A lone tryptophan ends the chain of bacterial small ribosomal subunit protein uS8, and with a neighboring leucine-bearing loop it forms a hydrophobic patch bordered by charged and polar groups. This protein is the target, and the binder is a nanobody. Every verdict on binding here comes from evaluating the interface of a predicted structure, so neither structures nor outcomes are measured.

Target sequence: MTDPIADMLTRIRNANVVYRETVDVPASRMKRAIAQILKEEGFIRDYELVEDGKQGIIRLHLKYGPNRERVISGLKRISRPGLRVYAGYEELPRVLGGLGIAVLSTSKGIMTEKRARQEHIGGEVLCYVW

Starting nanobody: QVQLQESGGGLVQAGGSLRLSCAASGSTSGISFMGWYRQAPGKEREFVAGILGGWRISYADSVKGRFTISRDNDTVYLQMNSLKPEDTAVYYCAATLNARSIDEGFNFYWGQGTQVTVSS

Residues are numbered sequentially along each chain, without an antibody numbering scheme. In the starting model, binder F33, F47, L52, F106 and F108 gather around target L96, while binder L52, A99 and F106 meet the tryptophan, W130. The nanobody's third binding loop, CDR3, also pairs its backbone with that of target S73 and R77. Each mutant is made from the best design so far and compared with it.

## G105V

Binder G105, in CDR3, only grazes target K76. The calculation disfavors valine here. The new side chain reaches target W130, but binder D103 loses its backbone hydrogen bond to K76. A branched residue may distort the loop at a cost that the added contact cannot repay.

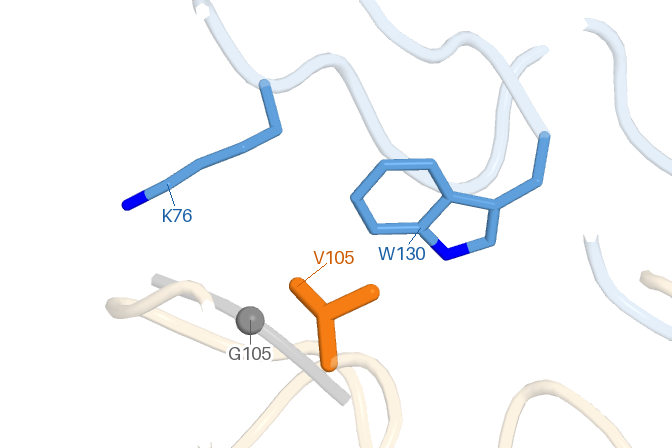
G105V beside target K76 and W130, with the old residue in gray, the new in orange and the target's residues in blue. Here and below, any dashes link polar atoms that lie close in one sampled model; a bond that most other predictions lack is treated as absent in the text.

## R56D

In CDR2, binder R56 lies against target F43 and L99. Reversing its charge leaves the prediction essentially unchanged, and the mutation is not kept. Aspartate retains the L99 contact, which suggests that a positive charge is not required.

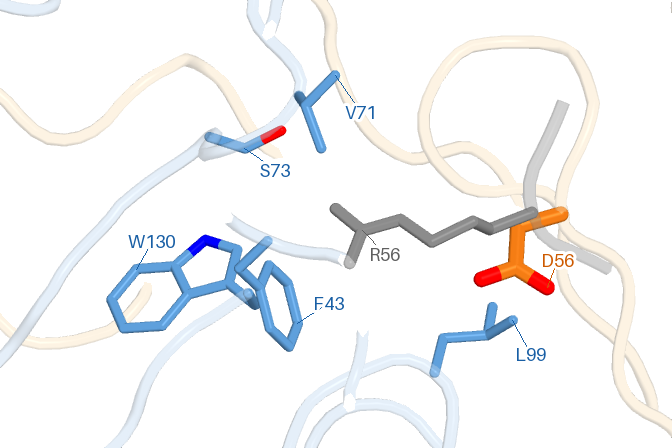
R56D with target F43, V71, S73, L99 and W130.

## L52F

Binder L52, also in CDR2, sits among target L96, L99 and W130. The phenylalanine mutant is disfavored. Its ring exchanges L96 for target S73, and binder W55 gains a hydrogen bond to target E69. The larger, flatter side chain probably fits this space less well than leucine.

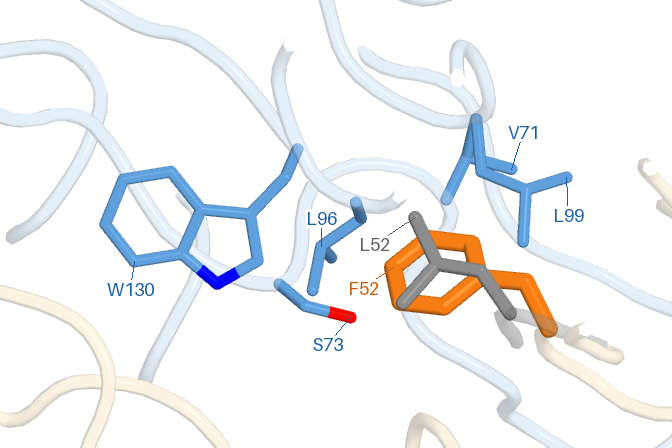
L52F among target V71, S73, L96, L99 and W130.

## G53N

The adjacent binder residue, G53, brushes target E69. Asparagine is neither favored nor disfavored, so glycine stays. The amide forms hydrogen bonds with target S73 and the backbone of R70, while binder L52 leaves target L96. New polar bonds may do little more than replace those made with water.

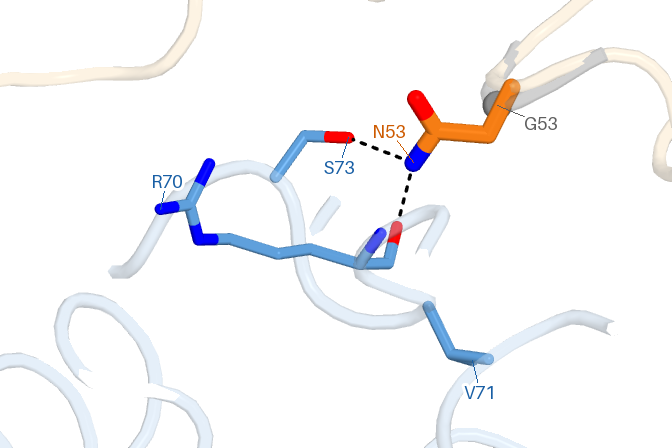
G53N near target R70, V71 and S73.

## S58I

Binder S58, in CDR2, hydrogen-bonds to the backbone of target G97 and rests on L99. Isoleucine is disfavored by the calculation. It contacts target G98 and L99 but has no hydroxyl to offer. Either its bulk or the missing bond could matter beside this glycine-rich loop.

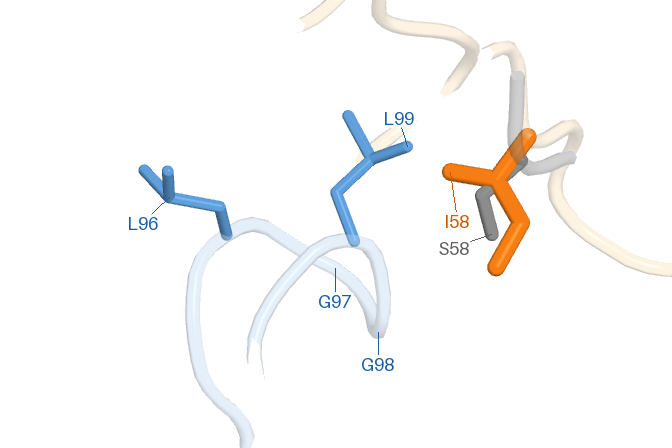
S58I against target L96, G97, G98 and L99.

## L52P

Proline now replaces the binder leucine that spans target L96, L99 and W130. The calculation strongly disfavors it. Position 52 keeps only L99, and the losses spread: binder F33 leaves L96, binder S58 leaves L99, and binder D103 loses its backbone bond to target K76. Proline likely both underfills the site and bends CDR2.

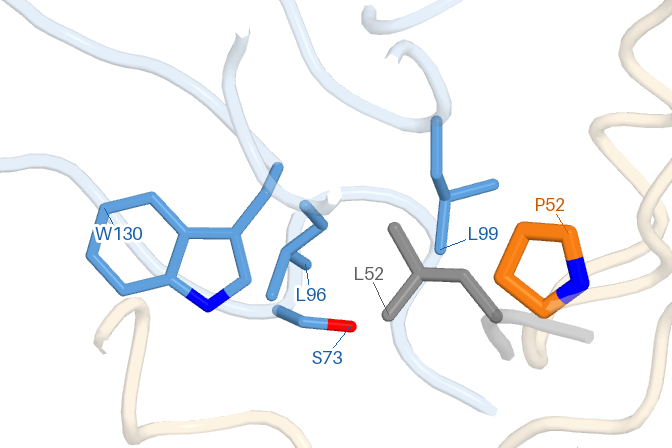
L52P with target S73, L96, L99 and W130.

## R100K

Binder R100, in CDR3, uses its backbone to hydrogen-bond with target R13. Lysine makes no appreciable difference to the calculation and is not adopted. The bond persists, as expected of an interaction that does not involve the binder's side chain.

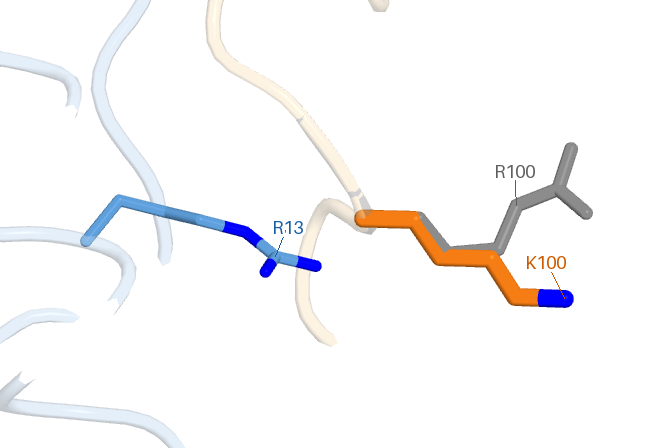
R100K beside target R13.

## G105S

Serine takes the place of binder G105, at the fringe of target K76. The computed result is about even, and glycine remains. Serine touches K76 just as lightly, so the position appears to accept a small side chain more readily than a branched one.

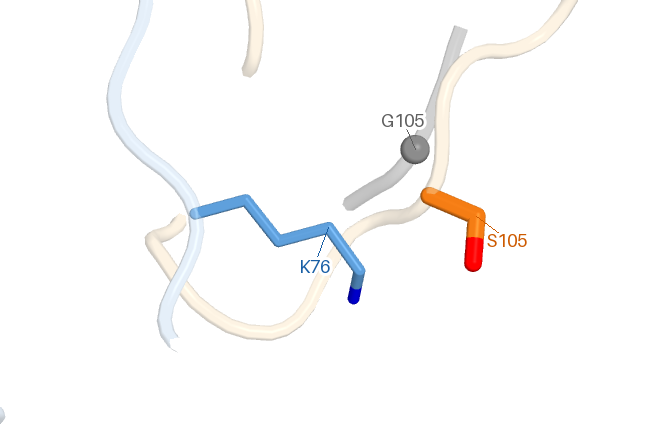
G105S next to target K76.

## F33W

From CDR1, binder F33 covers target L96 and L99. Enlarging it to tryptophan is disfavored. The indole holds only L96, and binder L52 loses its own contact with that residue. The broader ring seems unable to settle against both target leucines.

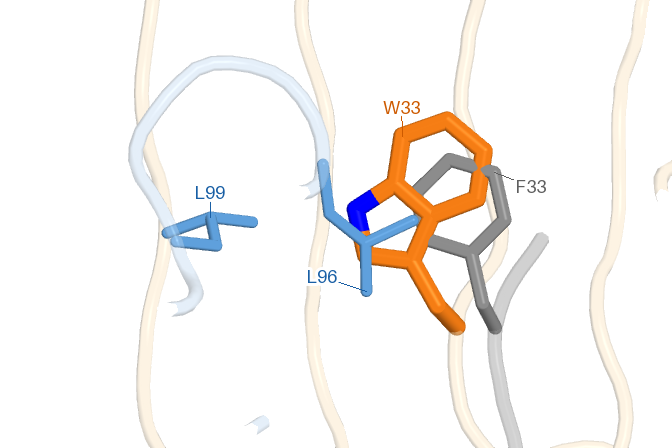
F33W with target L96 and L99.

## R56L

This mutation puts leucine where binder R56 meets target F43 and L99. The calculation disfavors the exchange. Leucine loses F43 and scarcely reaches L99. Since aspartate is tolerated without F43, the cost more plausibly lies in the weakened L99 contact or the loss of polarity.

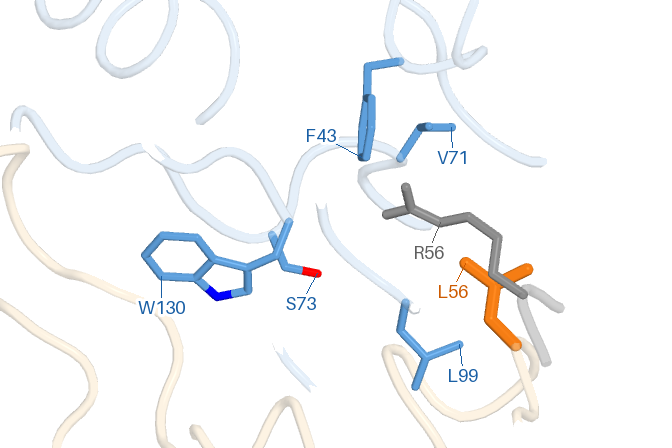
R56L with target F43, V71, S73, L99 and W130.

## D103G

Binder D103, in CDR3, makes a salt bridge with target R80 and a backbone hydrogen bond to K76. The calculation is indifferent to glycine, which is not carried forward. Both interactions vanish, leaving a faint touch on K76. Competition from water may explain why they seem to count for so little.

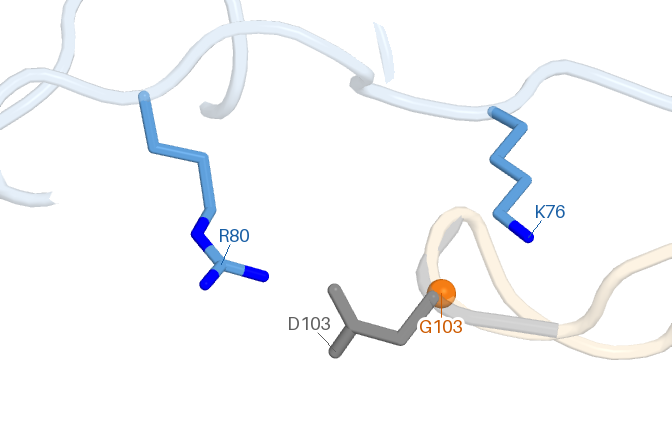
D103G near target K76 and R80.

## I102V

Binder I102 nestles against A6 and L9 of a target helix and pairs its backbone with target R77. Valine comes out about level, so isoleucine is retained. The shorter side chain keeps L9 and trades A6 for target L75. The backbone pairing survives, and binder A99 gains a backbone bond to target R13. Either branched hydrocarbon apparently serves.

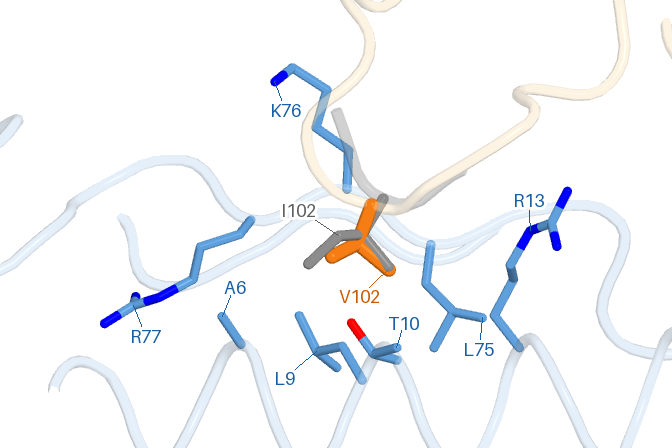
I102V among target A6, L9, R13, L75 and R77.

## I102E

Glutamate brings a charge to the same binder position, where isoleucine engages target A6, L9 and R77. This mutant is disfavored. Packing and backbone pairing give way to glancing contacts with target T10, R13 and R80. Binder A99 also leaves target W130, and binder R100 and D103 lose their backbone bonds to the target. A nonpolar residue here probably anchors much of CDR3.

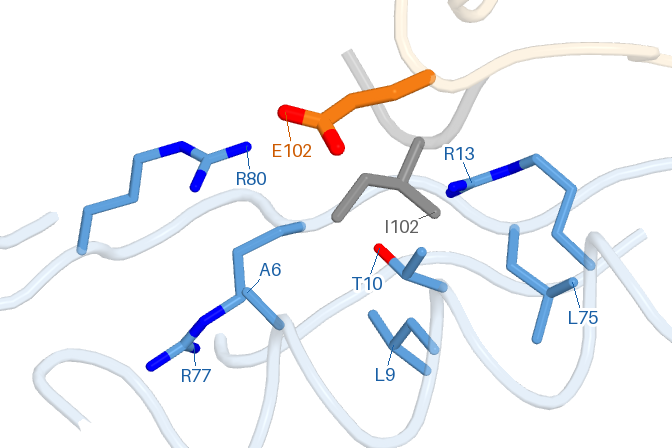
I102E among target A6, L9, T10, R13, R77 and R80.

## F106P

Farther along CDR3, binder F106 lies over target V95, L96 and W130. Proline is favored by the calculation, and this mutant becomes the best design so far. It keeps L96 and W130 but gives up V95, and binder D103 loses its backbone bond to target K76. The contacts do not explain the gain, though proline may stiffen the loop in a suitable shape.

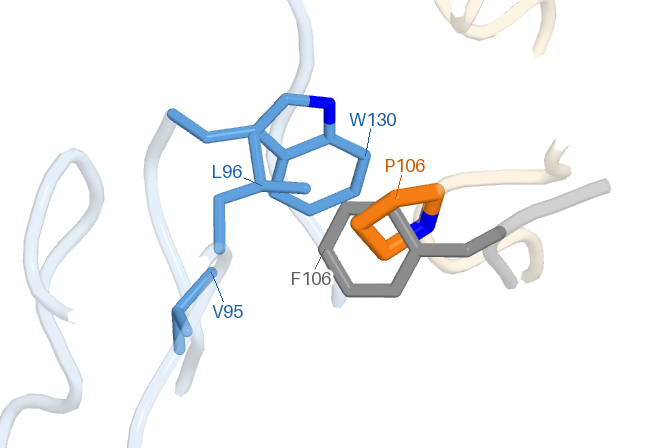
F106P against target V95, L96 and W130.

## N98F

In the design carrying F106P, binder N98 of CDR3 skims target R70, I72 and S73. The calculation favors phenylalanine, and it is kept. The ring packs against target V17, R70 and S73, probably filling space that asparagine leaves open. A salt bridge from binder R56 to target E41, present in the preceding model, is lost.

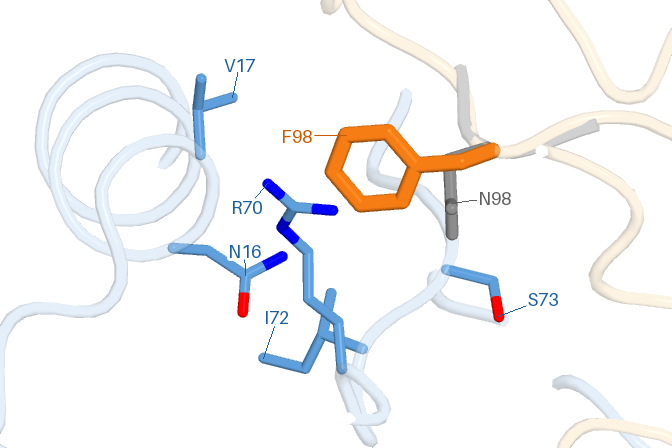
N98F with target N16, V17, R70, I72 and S73.

## F33L

With F106P/N98F in place, leucine replaces the binder ring that covers target L96 and L99. The mutation is disfavored. Leucine still touches both, but binder F47 shifts from L96 to L99, and binder L52 also leaves L96. Binder W55 gains target G42 and binder R56 regains its salt bridge, evidently without making up the difference. Phenylalanine may be the size that holds this cluster together.

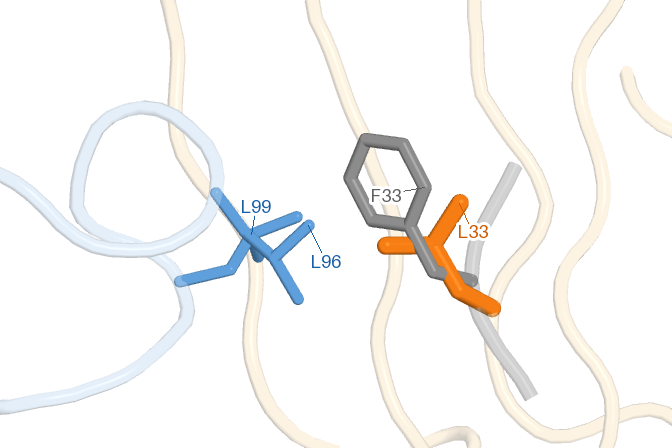
F33L beside target L96 and L99.

## G50S

Binder G50, at the start of CDR2, makes only marginal contact with target L99. Serine is strongly disfavored. Its own contact is equally slight, but binder F47 comes away from target L96 and G97, and binder L52 from L96. Binder W55 picks up target G65, P66 and E69. The pattern suggests that even a small side chain here shifts how the nanobody sits.

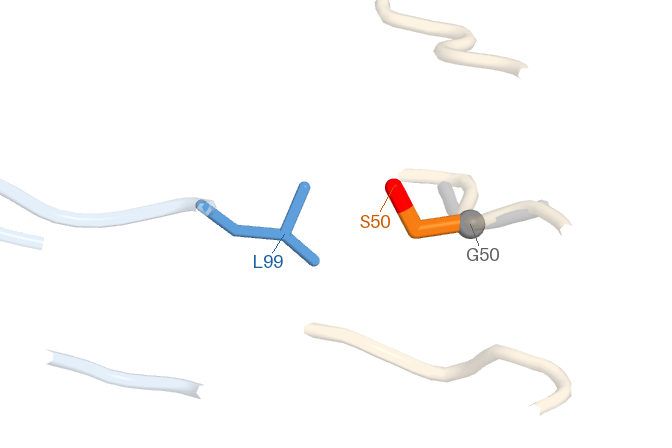
G50S near target L99, with the old binder laid onto the new pose.

## G54S

Binder G54, in CDR2, is just within reach of target E69. Serine is favored by the calculation and joins F106P/N98F. Both its backbone and its hydroxyl hydrogen-bond to E69, a good chemical match for a carboxylate that may steady the loop. Binder W55 gains target G42 and binder R56 bridges to target E41, although binder L52 loses target L96.

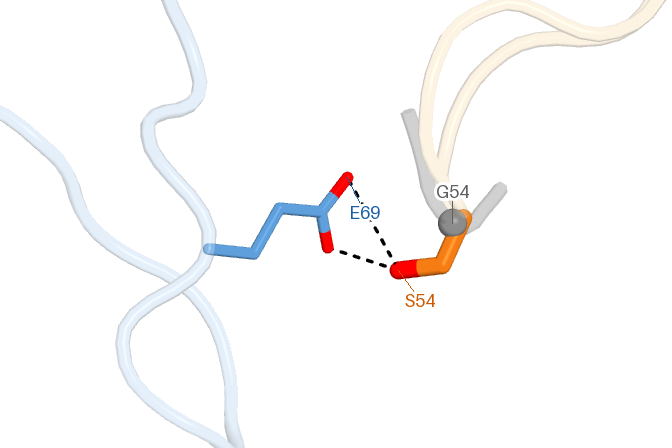
G54S beside target E69.

## The resulting design

The best design overall carries G54S/N98F/F106P. The calculation strongly favors it over the starting nanobody and predicts its interface with confidence.

Final sequence: QVQLQESGGGLVQAGGSLRLSCAASGSTSGISFMGWYRQAPGKEREFVAGILGSWRISYADSVKGRFTISRDNDTVYLQMNSLKPEDTAVYYCAATLFARSIDEGPNFYWGQGTQVTVSS

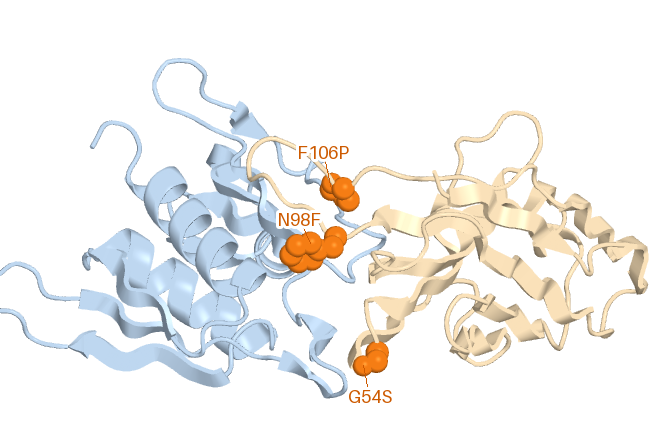
The final complex, with the target in pale blue, the binder in pale orange and the side chains of G54S/N98F/F106P as orange spheres.

The predictions favor a binder that fits closely around target L96, L99 and W130. Binder F33, F47, L52, P106 and F108 supply this nonpolar surface, and shape matters: phenylalanine is preferred to tryptophan or leucine at 33, leucine to phenylalanine or proline at 52, and proline to phenylalanine at 106. CDR3 extends the interface through backbone pairing at 99 and 102, with isoleucine or valine at 102 against target L9 and phenylalanine at 98 against target V17 and R70.

Around this core, the predictions favor serine at binder position 54, facing target E69, serine over isoleucine at 58, and either arginine or aspartate over leucine at 56. Binder positions 53, 100 and 103 tolerate the mutations tried, so a hydrogen bond or salt bridge alone is a poor guide to the computed outcome. The changes to avoid are a negative charge at 102, a branched side chain at 105 and, above all, proline at 52 or even a side chain as small as serine at 50.